Mutational analysis of a nanobody designed against a lancelet C-type lectin domain

The target, taken from a C-type lectin domain-containing protein of Branchiostoma floridae, had the sequence: MNPAFCNILNSSTALQCPSEWRNYNNHCYKVMTDKVSWFTASSRCSLRGASLASINDRAENNFVKLFISNYKSKIPTIWLGLHKVSGQWKWTDGSRAGYKNWVRGEPNNSKTMSSKFKGENCAVKMYWGQWNDIRCGNAHAYICEKPLFNN

The starting nanobody had the sequence: QVQLQESGGGLVQPGGSLRLSCAASGDISSNYISGWYRQAPGHQRELVAVKLSEDESDYTESVKGRFTISRDNARKMVYLQMNSLKPEDTAVYYCNAQPIYEDDDDEGFYQYWGQGTQVTVSS

Predicted structure:
């Protein structure tokens, strides 16, 4: 069996995302509503064989926006897999960072000493769809993404 | 920069226990997330345990209740206690450290890796 056979117990069944994960464009997405730091969110996605979600085009951005709007609780912000590494914004899943949807006038790099984190090196998606840089130690809901064939 | 060195791997029978140790060359205290990854032949490296804070750890489902991650900040050590070992746990185990704070230079985003230690579970 090759890696593309994951989630199949018989050959006649179409591949499906795990329970509670939403299928979109051959990937599986799950929203986690507990509010945690970016680092915690990233680690928890990894423990599930996933990554914090990447947003690679406008259609995907709109899908994620709609997906989170279906929750009973409003989710005003959600961690993305976008973080700054050596001065450059990168996706944790390694996908190309060509598509951008930053809030106008961002990023804003606050240097206040009100938290343990001194820079705004992580990104959230706002409920209306644009992205904002924010301190990685702040607490937000998050979204995990994995390929449909991920073990 | 932090250098990590694992030890404590070896051959063990199913149902047995091992304790892996990870020595760090620098301070890997509360400013780091410590993790243990493993990689079996023909498989991708997977995260199995993570120390998220002094009070919080988490585990992949297949090892919950059997593995325990801990950290001794004074000794600059991270441990993985592995109990009730199964043949499926056979892998090279890697210690990992990721800084959880950052300055404007983003140097804290580098992940640091050890060289790995082999764990073999077989009768």
């Amino acid at each position: 069996m090759n890696p593309a056979f994951c989630n199949i117990l018989n050959s006649s069944t179409a591949l499906q995302c795990p329970s509670e994960w939403r299928n979109y464009n051959n990937h599986c997405y799950k929203v986690m509503t507990d509010k945690v730091s970016w680092f915690t969110a990233s680690s928890r996605c990894s423990l599930r064989g996933a990554s914090l979600a990447s947003i690679n085009d406008r259609a995907e951005n709109n899908f994620v926006k709609l997906f989170i709007s279906n929750y009973k609780s409003k989710i005003p912000t959600i961690w993305l897999g976008l973080h700054k590494v050596s001065g450059q914004w990168k996706w944790t899943d390694g996908s190309r960072a060509g598509y951008k949807n930053w809030v106008r006038g961002e990023p804003n790099n606050s240097k206040t000493m009100s938290s343990k984190f001194k820079g705004e090196n992580c990104a959230v998606k706002m409920y209306w769809g644009q992205w904002n840089d924010i301190r990685c130690g702040n607490a937000h809901a998050y979204i995990c993404e994995k390929p449909l064939f991920n073990n | 920069q932090v250098q990590l060195q694992e030890s404590g791997g070896g051959l063990v029978q199913p149902g047995g226990s091992l304790r892996l140790s990870c020595a760090a060359s620098g301070d890997i205290s509360s400013n780091y997330i410590s993790g243990w990854y493993r990689q079996a032949p023909g498989h991708q490296r997977e995260l199995v345990a993570v120390k998220l804070s002094e009070d919080e750890s988490d585990y992949t489902e297949s090892v919950k209740g059997r593995f325990t991650i801990s950290r001794d900040n004074a000794r600059k050590m991270v441990y993985l206690q592995m109990n009730s070992l199964k043949p499926e746990d056979t892998a090279v185990y890697y210690c990992n450290a990721q800084p959880i704070y950052e300055d404007d230079d983003d140097e804290g985003f580098y992940q640091y890796w050890g060289q790995g230690t082999q764990v073999t579970v077989s009768s």

The site combined a helical face of the target, bearing Phe39, Thr40, Ser43, Arg44 and Leu47, with strands and loops around His83, Ser86, Asn121 and Cys136. The nanobody met the helix mainly through CDR2 and its framework, while CDR3 reached across the strands and loops. Residues were numbered sequentially along each chain, not by an antibody scheme. All structures and mutational effects were computed, and none was measured in the laboratory.

The first mutant, E102I/D106M, altered CDR3, where Glu102 hydrogen-bonded to target Asn121 and lay against Cys136, and Asp106 rested on target Lys84. Predicted binding was reduced, leaving the starting design as the running best. Ile102 and Met106 made only backbone hydrogen bonds, to target Asn121 and Ser86 respectively, suggesting that neither hydrophobic side chain found packing to replace what was lost.

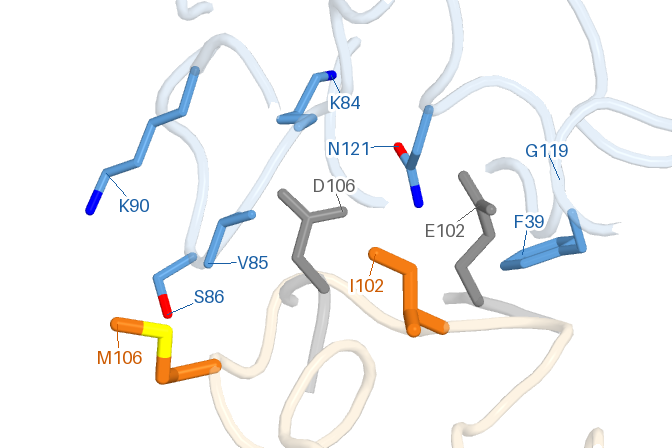
E102I/D106M near target Lys84, Ser86 and Asn121, with old side chains in gray, new ones in orange and target residues in blue. Each close-up shows one of several predicted models, with close polar atoms joined by dashes; some don't hold up in repeat predictions, and the text doesn't count them.

Y59F removed the hydroxyl from a CDR2 tyrosine that only grazed target Leu47. Predicted binding was essentially unchanged, and the mutation was not kept. Phe59 was equally peripheral, so the hydroxyl probably contributed little.

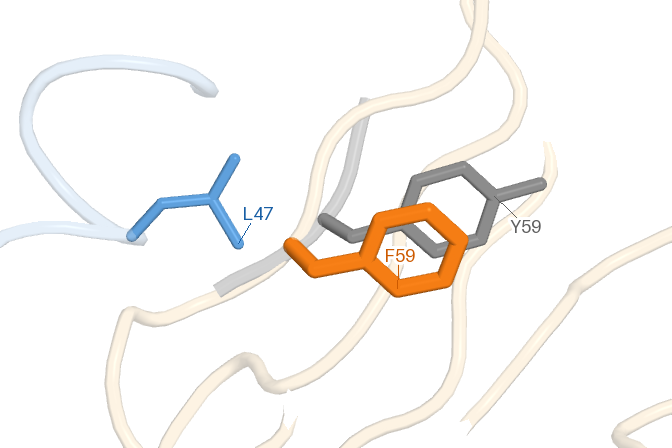
Y59F beside target Leu47.

D58E lengthened a CDR2 aspartate that formed a salt bridge with target Arg44 and leaned on target Leu47. Predicted affinity was higher, and this mutant became the running best. Glu58 kept the salt bridge and now packed against Arg44 instead of Leu47, while binder Glu107 gained a backbone hydrogen bond with target Gly87. The extra methylene may have let the acid reach the arginine while allowing CDR3 to settle more favorably.

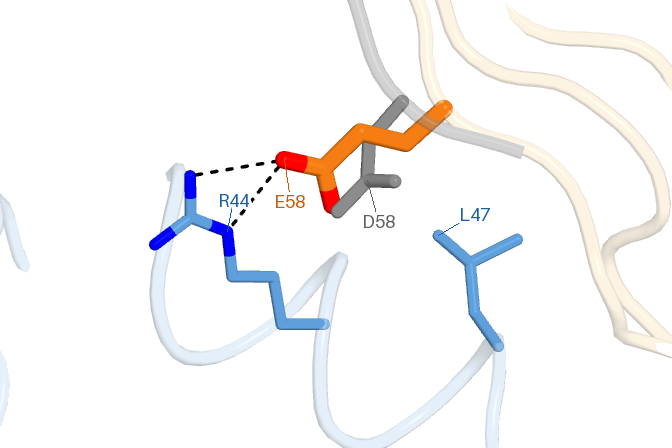
D58E with target Arg44 and Leu47.

In E102Q/Y110Q, glutamine replaced both Glu102, now only skimming target Arg135 and Gly137, and Tyr110, which hydrogen-bonded to target Ser86. Predicted affinity was much lower. Gln102 had no stable contact, whereas Gln110 retained the bond to Ser86. The lost charge or aromatic ring may have mattered, but the contacts did not explain so large an effect.

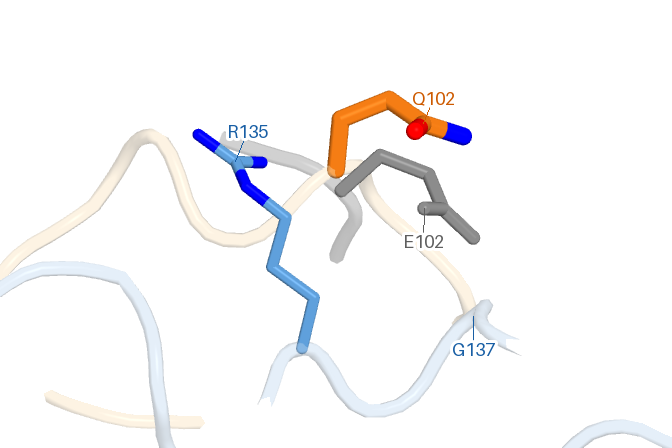
E102Q with target Arg135 and Gly137.

E56R reversed the charge of the other CDR2 residue salt-bridged to target Arg44. The mutation reduced predicted binding. Arg56 placed a positive charge close to Arg44, binder Gln98 came away from target Phe39, and binder Glu107 lost its backbone bonds with target Ser86 and Gly87. Repulsion at the helix probably disturbed the fit as far away as CDR3.

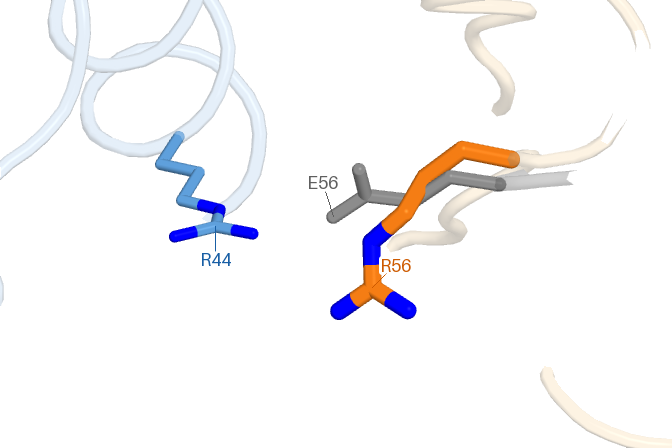
E56R next to target Arg44.

The mutant D103N/D106L neutralized two CDR3 acids. Asp103 scarcely reached target Gly119, whereas Asp106 hydrogen-bonded to that residue's backbone and, through its own backbone, to target Lys84. Predicted binding was greatly reduced. Asn103 stayed marginal, Leu106 merely brushed target Asn121, and binder Gln98 again left target Phe39. Losing the bonds at position 106 was a plausible cause, although the mutations were not tested separately.

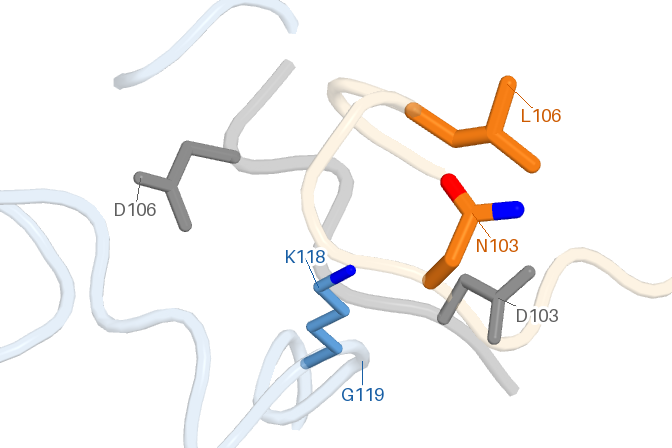
D103N/D106L near target Lys118 and Gly119, with the previous binder superimposed on the new pose.

E58D/D104E shortened Glu58, which lay along target Arg44 in a salt bridge, and lengthened Asp104, at the fringe of target Lys118 and Gly119. The pair had lower predicted affinity than the running best. Asp58 recovered its original contacts and Glu104 remained peripheral. Binder Asp106 gained packing on target Ser86, but Val50 left target Leu47 and Glu107 lost its backbone bonds. This agreed with the earlier preference for glutamate at 58, though D104E may have contributed.

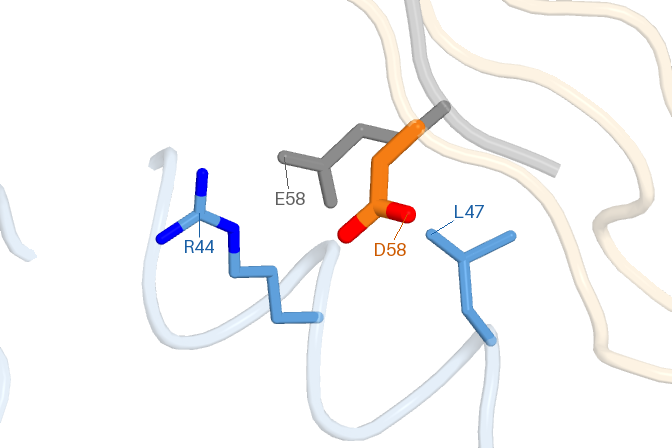
E58D with target Arg44 and Leu47.

E56I/F109M replaced Glu56, a salt-bridge partner of target Arg44, and Phe109, whose ring sat among target Trp38, Phe39, His83 and Cys136. Predicted binding was reduced. Met109 reached the same residues and also Cys122, but Ile56 found no lasting partner, and binder Glu107 lost its bond to target Gly87. The missing salt bridge offered the simplest explanation, although methionine may also have suited this aromatic patch less well than a ring.

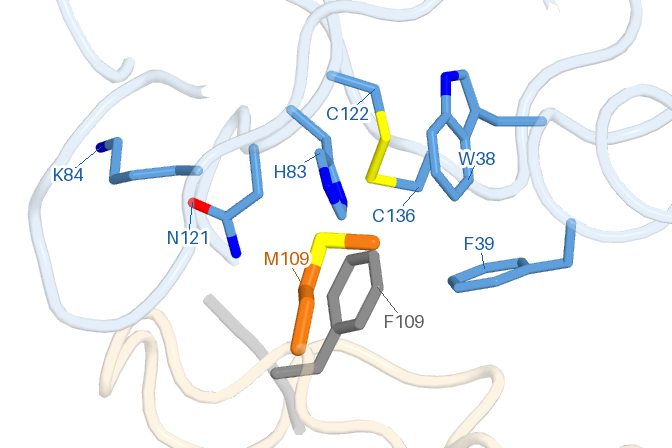
F109M among target Trp38, Phe39, His83, Cys122 and Cys136.

D106Q/E107L changed neighboring CDR3 residues, of which Asp106 hydrogen-bonded to target Lys84 and Gly119, and Glu107 paired its backbone with those of target Ser86 and Gly87. The result was a lower predicted affinity. Gln106 simply rested against Ser86, and Leu107 held no consistent contact. Since even backbone bonds disappeared, the original side chains may have helped to shape the loop.

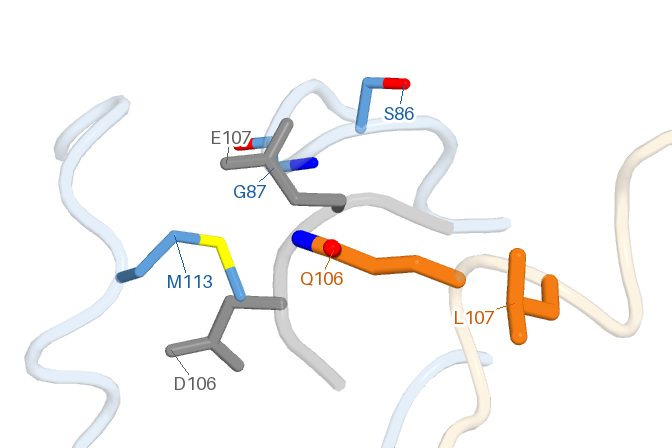
D106Q/E107L near target Ser86, Gly87 and Met113, with the previous binder overlaid on the new pose.

D105F put an aromatic ring in place of a CDR3 aspartate in slight contact with target Gly119 and Asn121. Predicted affinity was far lower. Phe105 gained a backbone hydrogen bond to Asn121, but its ring found no packing, and binder Gln98 lost contact with target Phe39. A bulky hydrophobic group was probably hard to accommodate at this point in the loop.

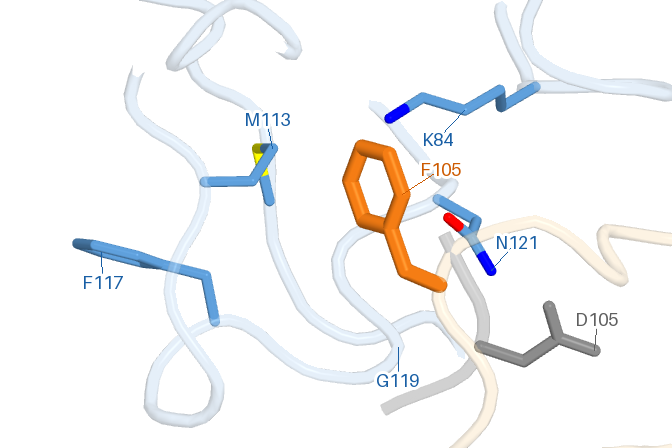
D105F with target Lys84, Phe117, Gly119 and Asn121.

D104P/G108Y altered two lightly engaged CDR3 residues, Asp104 near target Lys118 and Gly119, and Gly108 near target Lys84 and Asn121. Predicted binding was sharply reduced. The mutant could not be placed reliably on the target, so no new contacts could be assigned. Proline restricts the backbone and tyrosine lacks the freedom of glycine, and either could have distorted the loop.

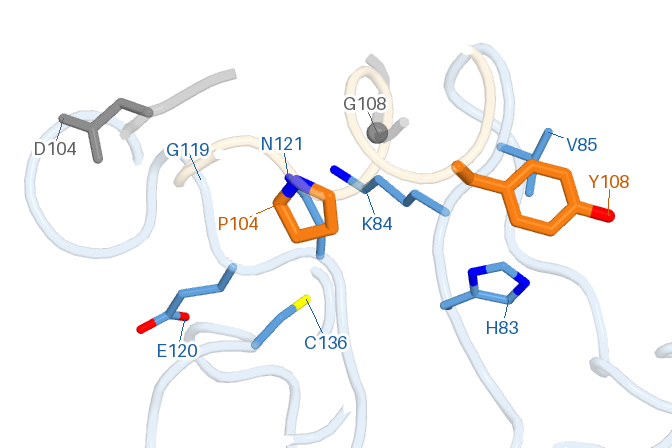
D104P/G108Y superimposed on the earlier design's pose, near target Lys84, Gly119 and Asn121.

V50N/F109V changed Val50, which lay against target Leu47, and Phe109, which occupied the patch formed by target Trp38, Phe39, His83 and Cys136. Predicted affinity was much lower, and no dependable binding orientation emerged. A polar amide facing leucine and a short valine facing the aromatic patch may have weakened hydrophobic packing in both parts of the site.

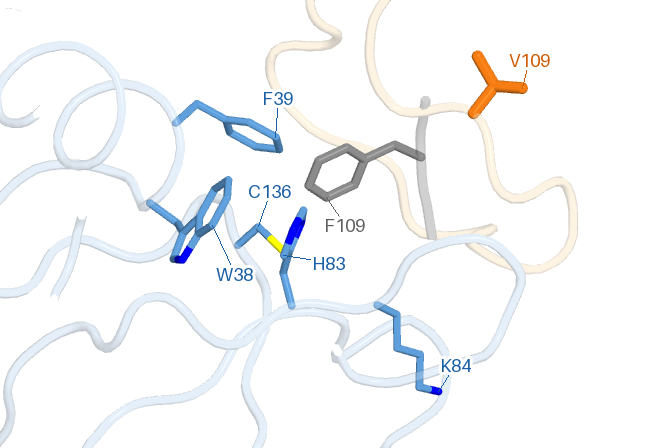
F109V overlaid on the earlier design's pose, among target Trp38, Phe39, His83 and Cys136.

D105S/Q111F replaced Asp105, at the edge of target Gly119 and Asn121, and Gln111, which had no stable partner. Predicted binding was improved, and both mutations joined D58E in the running best. Ser105 made a backbone hydrogen bond to Asn121, and Phe111 packed against target Trp38. Binder Glu58 and Tyr110 gained contact with target Leu47 and Val85 respectively, while Ile100 left target Phe39. The new ring plausibly extended the aromatic cluster, and serine may have allowed the bond seen with Phe105 without its bulk, but neither effect was isolated.

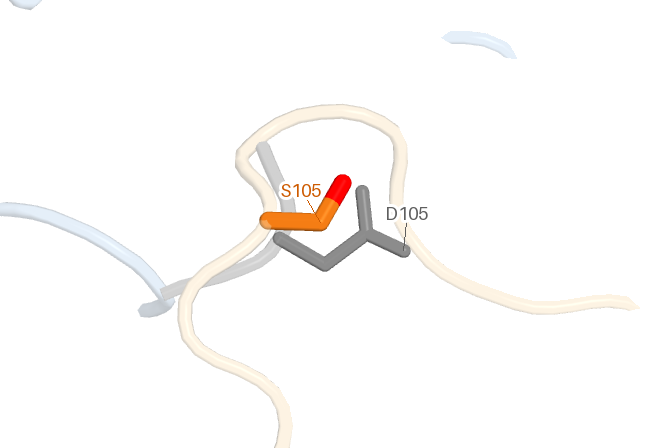
D105S, with no target residue near enough to be drawn.

D104P was then made alone in this background, where Asp104 shared a backbone hydrogen bond with target Gly119 and formed a salt bridge with target Arg135. A large reduction in predicted binding followed. Pro104 only grazed target Phe117, and binder Ser105 lost its bond to Asn121, while packing elsewhere was both gained and lost. Proline has neither a charge nor an amide hydrogen, and its rigidity probably reshaped the loop, as it may have in D104P/G108Y.

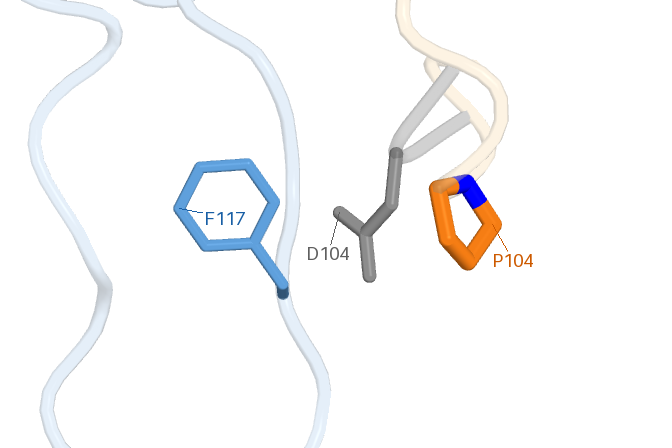
D104P near target Phe117, with the previous binder superimposed on the new pose.

L52I/G108L changed Leu52, which rested on target Thr40, and Gly108, which lay just within reach of target Lys84 and Asn121. This mutant had lower predicted affinity. Ile52 still met Thr40, and Leu108 packed against Asn121, but binder Ser105 and Glu107 lost their backbone bonds to target Asn121 and Ser86. Added packing apparently failed to offset those losses, perhaps because a side chain at 108 displaced the loop.

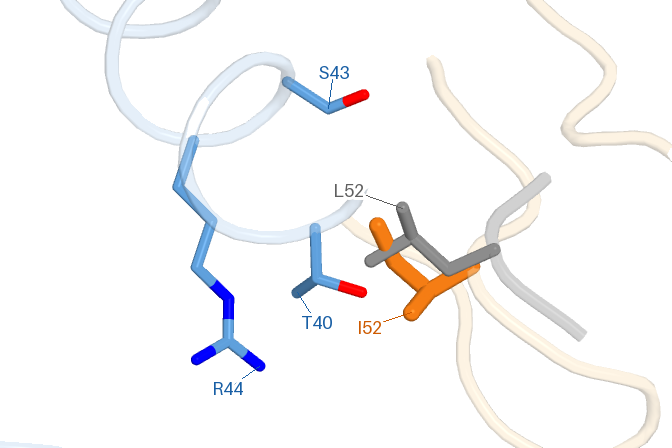
L52I with target Thr40, Ser43 and Arg44.

D106G/F109R replaced Asp106, now only loosely engaged around target Lys84 and Gly119, and Phe109, which packed against target Trp38, Phe39, His83, Cys122 and Cys136 and shared a backbone bond with Lys84. Predicted binding was reduced. Gly106 brushed target Ser86, and Arg109 lay against target His83, Val85 and Asn121. Binder Glu102 gained contacts with target Arg135 and Cys136, but Ser105 and Glu107 lost their bonds to Asn121 and Ser86. The largely hydrophobic patch probably disfavored arginine, although glycine may also have loosened the loop.

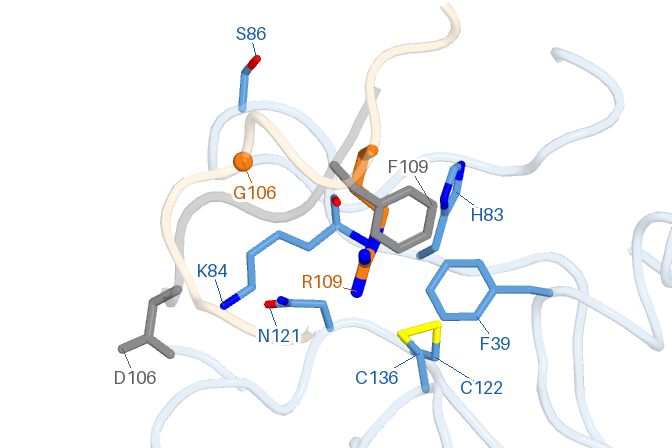
D106G/F109R with target Phe39, His83, Ser86, Asn121 and Cys136.

The best design overall was D58E/D105S/Q111F. Its predicted affinity was much higher than that of the starting nanobody, and its interface was modelled with moderate confidence. Its sequence was: QVQLQESGGGLVQPGGSLRLSCAASGDISSNYISGWYRQAPGHQRELVAVKLSEDESEYTESVKGRFTISRDNARKMVYLQMNSLKPEDTAVYYCNAQPIYEDDSDEGFYFYWGQGTQVTVSS

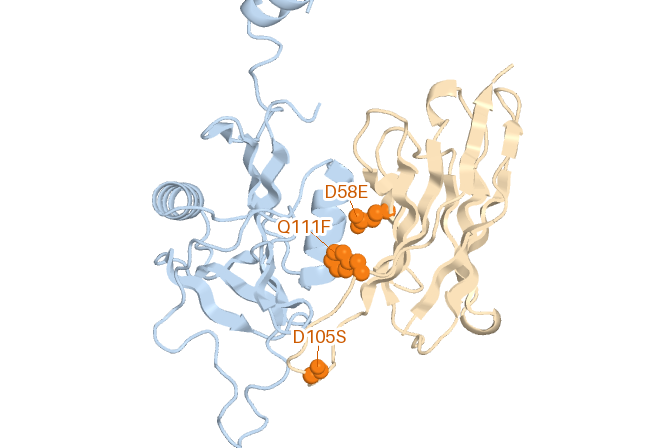
The final complex, with the target in pale blue, the nanobody in pale orange and the side chains of D58E/D105S/Q111F as orange spheres.

At the target helix, the predictions favored acidic residues at binder positions 56 and 58 facing Arg44, with glutamate preferred to aspartate at 58. Hydrophobic residues completed this face, with binder Ile33 on target Phe39, Leu52 on Thr40, and binder Leu47 and Val50 on target Leu47. In CDR3 the favored design carried an aromatic run, with Phe109 in the target's patch around Phe39 and His83, Tyr110 against target Val85 and Ser86, and Phe111 on target Trp38. It also had an aspartate at 104 paired with target Arg135, a small polar residue at 105, and backbone hydrogen bonds from positions 104, 105, 107 and 109.

The predictions disfavored a positive charge at 56, proline at 104 and a bulky ring at 105. Less certainly, because the mutations came in pairs, they also argued against replacing Asp106, Gly108 or Phe109. More generally, hydrophobic substitutions in the acidic middle of CDR3 were accompanied by lower predicted affinity, and the predictions favored keeping that stretch polar, with its backbone free to pair with the target.